# Designing a minibinder for an HPr domain-containing protein

Our target is an HPr domain-containing protein from Collinsella.

Target sequence: MLAACRAMGRGRAVELRRCRVVITFSHTITTPQGLHARPVVVICRAVLDHLSSVSVQLGERGASGSDMVGLMGLDGRGGDTLTFTIDGPDEHEVATEIRAICTQML

Starting binder: SRKVELILQLLDLLMEEAPEDKEEPIFMIRHLQDAVKNNNLSDEKLIQVVKTIAGLMDFMEEDGIVLSDEVYNKFKEIVGEFQ

Backbone model:
Amino acid sequence: MLAACRAMGRGRAVELRRCRVVITFSHTITTPQGLHARPVVVICRAVLDHLSSVSVQLGERGASGSDMVGLMGLDGRGGDTLTFTIDGPDEHEVATEIRAICTQML
Amino acid sequence: SRKVELILQLLDLLMEEAPEDKEEPIFMIRHLQDAVKNNNLSDEKLIQVVKTIAGLMDFMEEDGIVLSDEVYNKFKEIVGEFQ
Repeated sequence: MLAACRAMGRGRAVELRRCRVVITFSHTITTPQGLHARPVVVICRAVLDHLSSVSVQLGERGASGSDMVGLMGLDGRGGDTLTFTIDGPDEHEVATEIRAICTQML
Repeated sequence: SRKVELILQLLDLLMEEAPEDKEEPIFMIRHLQDAVKNNNLSDEKLIQVVKTIAGLMDFMEEDGIVLSDEVYNKFKEIVGEFQ
């Protein structure tokens, strides 16, 4: 199967699509304060300072990482699991930054 | 609407009381102003805005910002509008 993809020609197209696959990861909140204003503002600023789009899911509720009111509305508490989906040209940088925020503040 | 007017008045007060070098409070206030001005928000969404403002006020106080009685009185007035 891989040989067939290379034989079809431009590996650039296949490689670029694989490099453009979204980043998804989860973080379980460990702090008693949960997803409160401080981590929310730090996440929102990080997202808005970059080119990639971020969505945050808590169960069936979701919000854009650029939507501070929406993020607060997720009402994330200790024991809840947040799932981040990051898609864009700088997605690796954004993912690294959000992981650090989660580790330090959530 | 009356709720929107009061919320914007509170956000203006908070902006006046935020030190210019406190980038995160200033960012939050501007984001909230834009959300309220540029959207026709339902009462459910406005309640979420008010909860976000309460979190912002706590955040500012944690950072050592002293909020005036005028801020607290305006916040109480806003909460009363949602009874």

Every structure and every change in binding we discuss is a computed prediction, not a measurement.

## 1. V71A

For V71A, predicted binding to the target is steady. This position in the binder's helix 4 has no lasting target contact as either valine or alanine, so trimming it leaves little to respond to. We keep the starting binder as the working design.

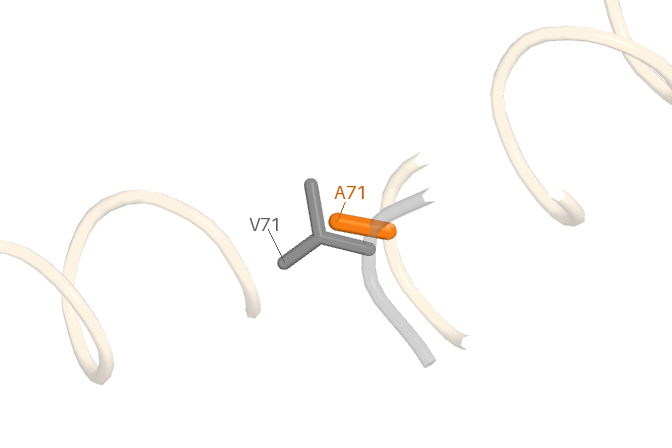
V71A, with no target residue near enough to draw; close-ups show the old side chain in gray, the new in orange and target residues in blue. Each close-up shows one of several predicted models, with close polar atoms joined by dashes; only those that persist from model to model count as bonds in the text.

## 2. F27R+M28L+T52G

Once F27R+M28L+T52G is made, the predicted interaction is severely undermined, and the candidate has no reliable placement on the target. In the working design, F27 lies against the target's V41, C44, R45 and L48, M28 against V41 and M68, and T52 against M72. Putting a charge on that largely greasy surface could be costly, as could deleting a side chain, but we cannot separate the mutations. We drop them.

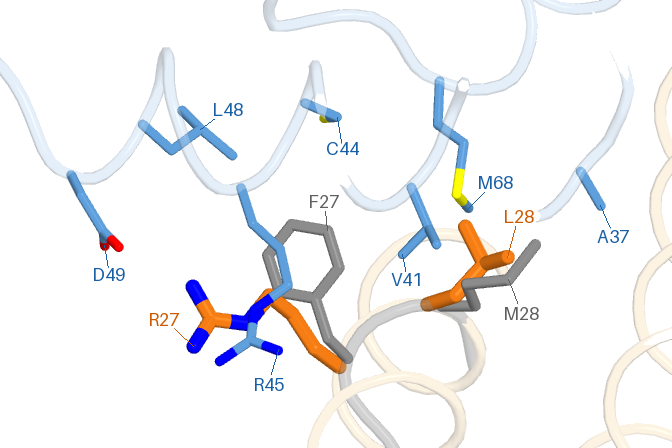
F27R and M28L, laid onto the earlier pose, near the target's V41, C44, R45, L48 and M68.

## 3. A35L

Against the working design, A35L is predicted to bind better. Alanine here in helix 2 makes no lasting contact, whereas leucine reaches the target's V69, and that hydrophobic pairing plausibly helps.

The neighbors adjust too. The binder's F27 gains the target's M68, and its M28 and F59 gain A37. Meanwhile, its E24 loses a salt bridge to R45, H31 loses a hydrogen bond to the M68 backbone, and L32 stops packing on M68. We carry A35L forward.

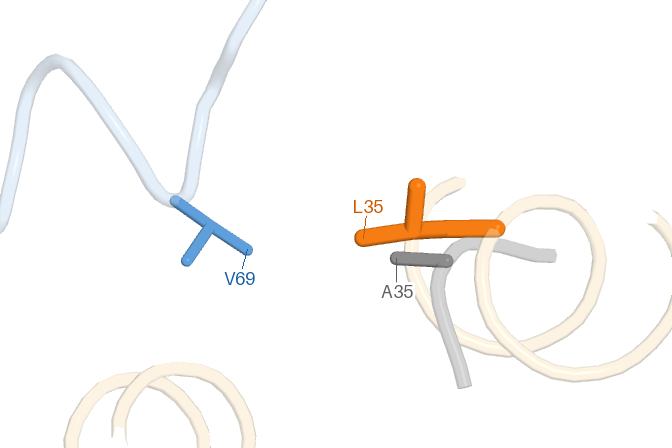
A35L beside the target's V69.

## 4. E23K+E24D+V49E

Due to E23K+E24D+V49E, the modelled interaction is badly weakened, with no dependable bound arrangement. Beforehand, the binder's E23 pairs with the target's R45, E24 pairs with R38 and rests on V41, and V49 grazes V69. Reversing a charge, shortening an acid and placing another acid beside a valine are all possible culprits. None is kept.

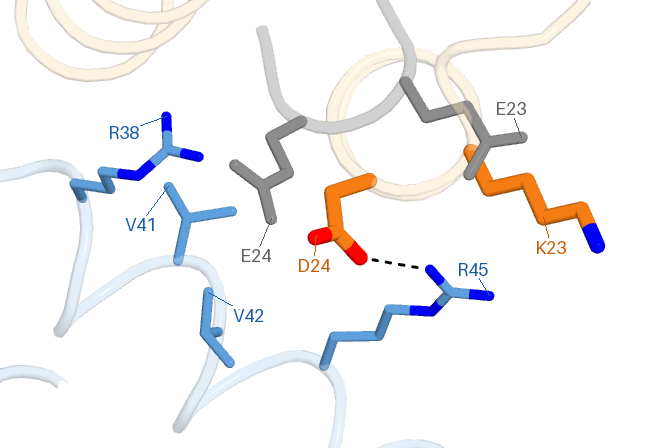
E23K and E24D with the target's R38, V41, V42 and R45.

## 5. D63P

Binding-wise, the D63P variant is predicted to be impaired. This helix 3 aspartate forms a salt bridge with the target's R38, while proline makes no lasting contact and may also strain the helix. The binder's E62 picks up R38, apparently without making up the difference. We keep D63.

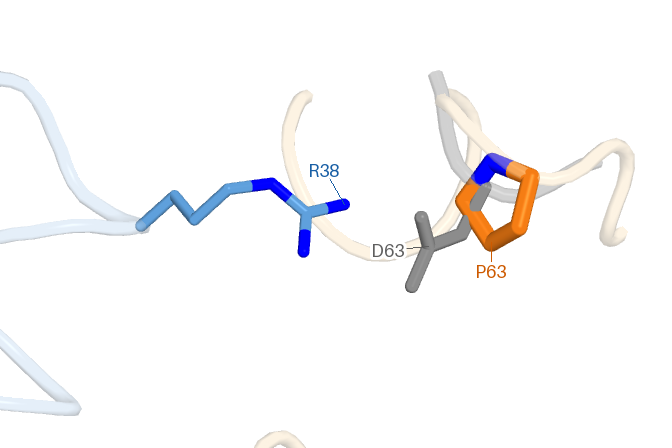
D63P beside the target's R38.

## 6. Q48R

The computed verdict on Q48R in the binder is that binding holds steady. Glutamine here in helix 3 only brushes the target's V69 and G73, and arginine only brushes V69. A flexible polar side chain seems acceptable at this edge, and the working design stays.

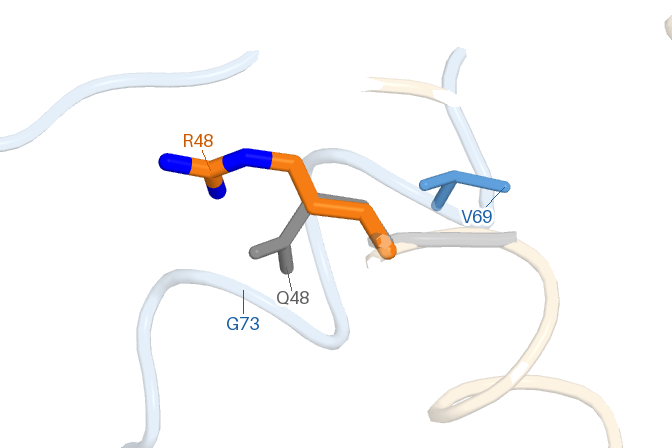
Q48R near the target's V69 and G73.

## 7. L32F+V49E+F59Y

For L32F+V49E+F59Y, expected binding is far lower, and no trustworthy complex emerges. In the working design, L32 and V49 just reach the target's V69, while F59 sits against A37 and R38. V49E also appears in candidate 4, which makes an acid there suspect, though it is never tested alone. We discard the set.

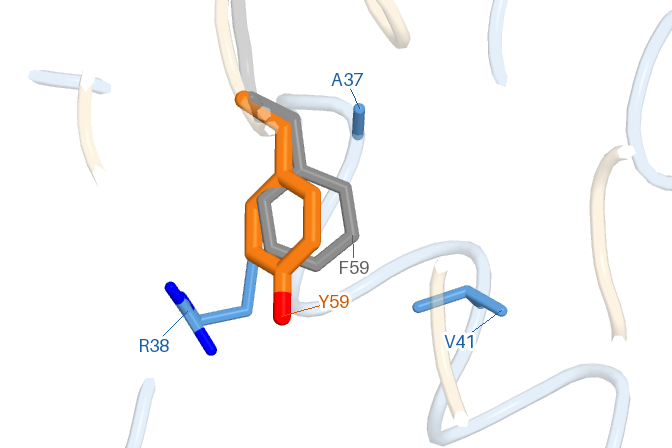
F59Y, laid onto the earlier pose, with the target's A37, R38 and V41.

## 8. L13Q+P25E+K76E

Once L13Q+P25E+K76E is made, the predicted interaction is strengthened. These positions, in the binder's helices 1, 2 and 4, have no lasting target contact before or after, so contacts don't explain the gain. Replacing proline might steady helix 2, or added negative charge might suit the target's arginines, but we cannot credit any single mutation. The whole set joins the working design.

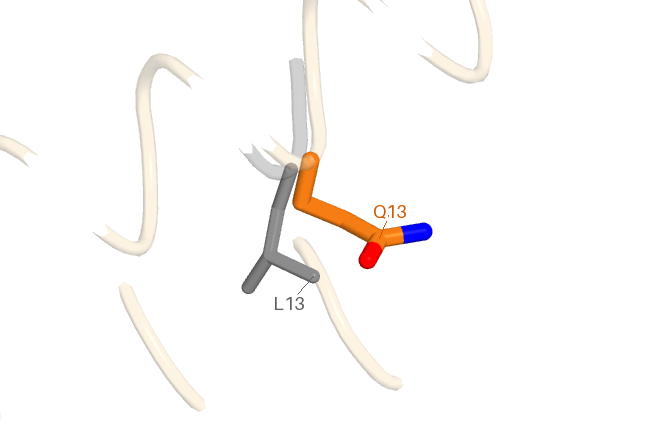
L13Q, with no target residue near enough to draw.

## 9. F27W+L56A+F59Y

Compared with the working design, F27W+L56A+F59Y is predicted to bind worse. Tryptophan keeps the target's V41, R45 and L48, and trades M68 for C44. Position 56 grazes A37 either way. Tyrosine keeps R38 but gives up phenylalanine's packing on A37 and V41.

Elsewhere, the binder's L32 gains M68, M28 loses A37, and D63 loses its salt bridge to R38. Poorer packing around the target's A37 may be responsible. We leave these mutations behind.

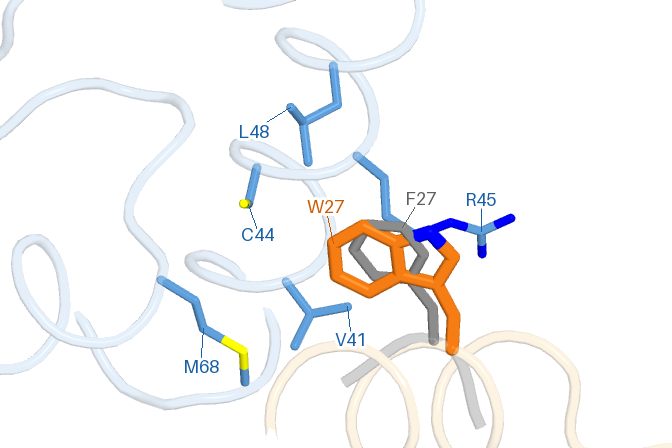
F27W with the target's V41, C44, R45, L48 and M68.

## 10. V71A

With V71A made on the current working design, the modelled interaction is undisturbed. Position 71 again has no lasting contact. The binder's E62 gains a hydrogen bond to the target's Q33, with no evident benefit, so valine stays.

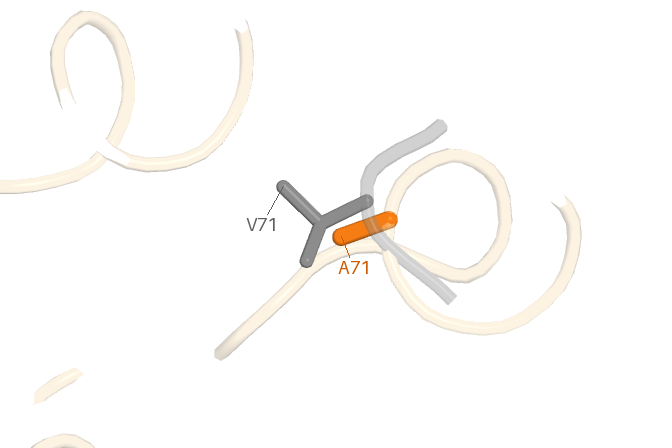
V71A, again with no target residue close enough to show.

## 11. L32A+Q48S+G55L

In predicted binding, the L32A+Q48S+G55L variant is heavily impaired. Position 32 shifts its slight contact from the target's V69 to M68, and position 48 still grazes V69. In helix 3, G55 only skims A37 and M72, whereas leucine presses on M72.

The binder's F27 loses M68 and F59 loses V41, although E24 gains a salt bridge to R38, and H31 gains packing on D67 and a hydrogen bond to the S66 backbone. Bulk replacing glycine may displace the central rings, but the mutations are not isolated. We keep none.

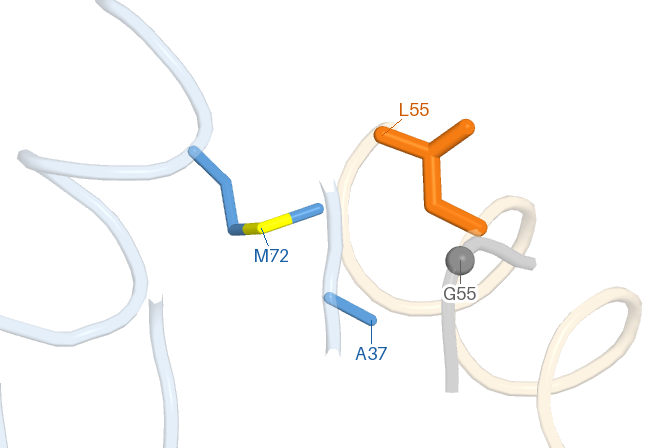
G55L with the target's A37 and M72.

## 12. Q48I

Our computed verdict on Q48I is that binding worsens sharply. Where glutamine only brushes the target's V69, isoleucine packs against V69 and G73, and the binder's V49 also settles on V69. Yet the binder's F59 loses A37. Since arginine is tolerated here, perhaps a stiff, branched side chain shifts helix 3 where a flexible one can swing aside. Q48 stays.

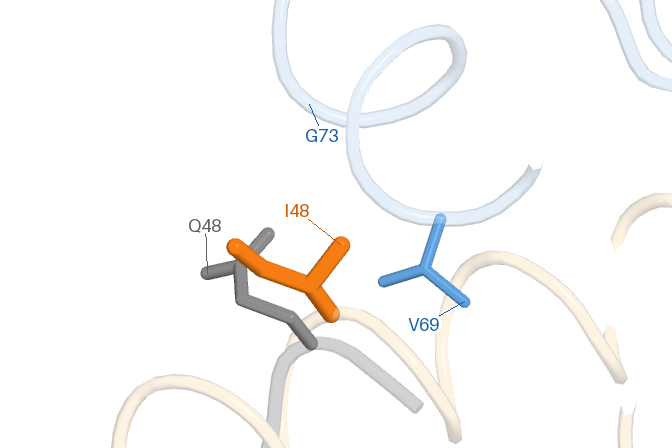
Q48I with the target's V69 and G73.

## 13. D63N

For D63N, predicted binding is much lower. Asparagine has nearly aspartate's shape but no charge, so the salt bridge to the target's R38 becomes a hydrogen bond. The binder's F27 also loses M68, while L32 gains it. Together with D63P, this suggests that negative charge matters here, and we retain D63.

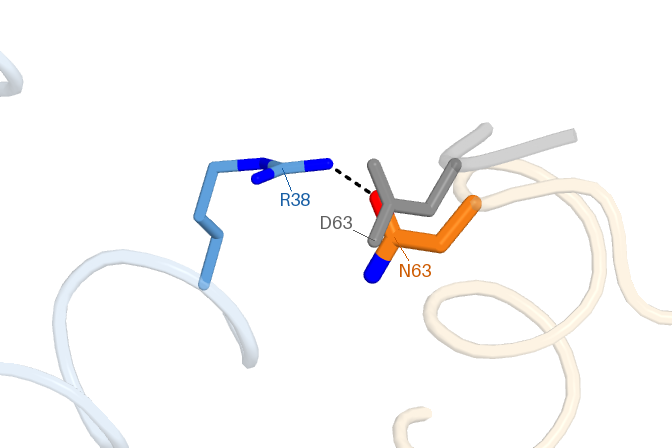
D63N beside the target's R38.

## 14. E62W

Once E62W is made, the expected interaction is about that of the working design. This helix 3 glutamate only skims the target's H36 and R38, and tryptophan finds no lasting contact. The binder's F59 loses V41 and D63 loses its salt bridge, but E24 now pairs with R38, which may compensate. We keep E62.

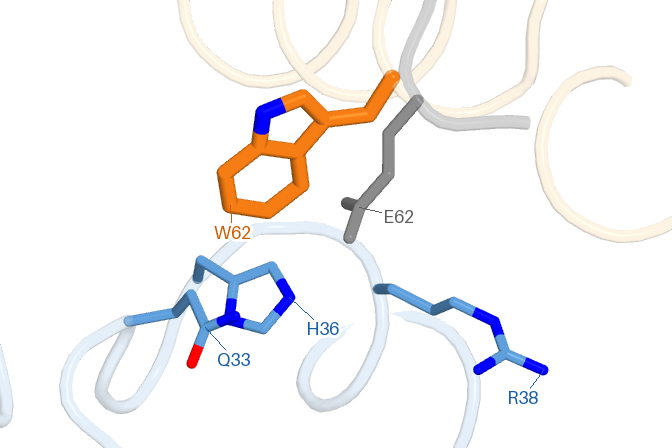
E62W near the target's Q33, H36 and R38.

## 15. H31Y

Set against the working design, H31Y is predicted to bind better. Histidine here in helix 2 packs only on the target's M68. Tyrosine keeps that, extends to C44 and L48, and hydrogen-bonds to the backbone of S66 and M68. The binder's E62 also gains a hydrogen bond to Q33. A larger ring with a polar tip seems well suited to a greasy patch bordered by exposed backbone. We carry H31Y forward.

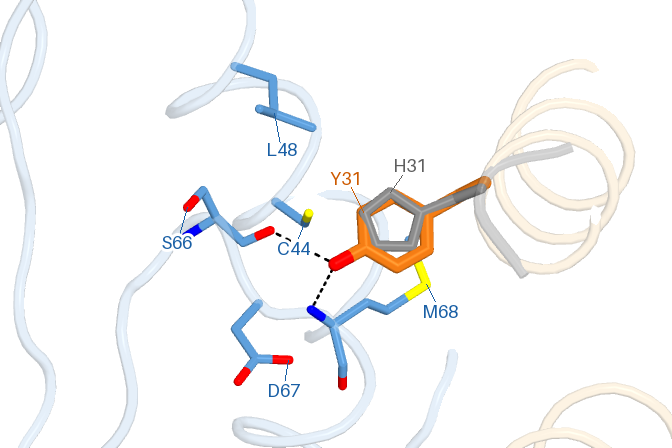
H31Y with the target's C44, L48, S66, D67 and M68.

## 16. K45M

With K45M, the modelled interaction is essentially undisturbed. This helix 3 lysine grazes the target's D67 and V69, and methionine grazes only V69. The charge seems to matter little this far out, so the working design stands.

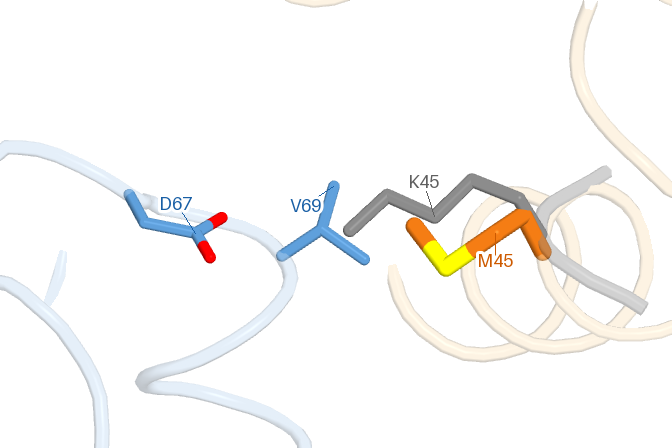
K45M near the target's D67 and V69.

## What the target wants

The best design is candidate 15, carrying L13Q+P25E+H31Y+A35L+K76E. It is predicted to bind far better than the starting binder, with a confidently modelled interface.

Final sequence: SRKVELILQLLDQLMEEAPEDKEEEIFMIRYLQDLVKNNNLSDEKLIQVVKTIAGLMDFMEEDGIVLSDEVYNKFEEIVGEFQ

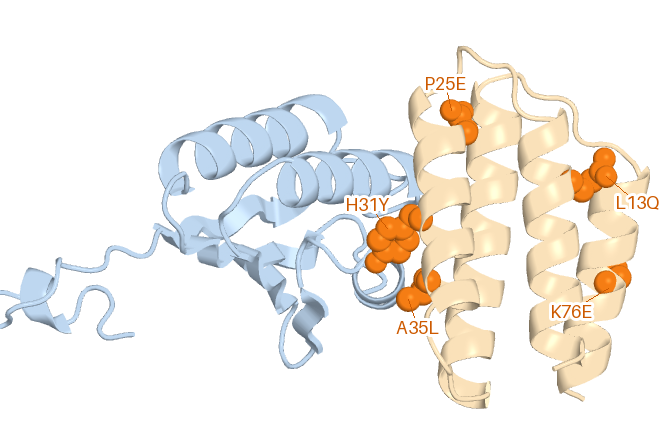
The final complex, with the target in pale blue, the binder in pale orange and side chains that differ from the start as orange spheres.

The predictions favor a hydrophobic center, with the binder's F27, M28 and F59 covering the target's A37, V41 and M68. Beside it, they favor tyrosine at binder position 31, combining packing with backbone hydrogen bonds, and an acid at 63 facing the target's R38. Around the rim, the binder's E24 rests on V41, T52 rests on V69, and E62 hydrogen-bonds to Q33. Leucine at 35 is favored too, although its packing on V69 is not among the final design's main contacts.

The predictions argue against removing the charge at binder position 63 or placing isoleucine at 48. More tentatively, because these mutations come only in groups, they discourage arginine at 27, an acid at 49, bulk at 55 and tyrosine at 59. Added contact at the edge is best judged by whether the central packing survives it.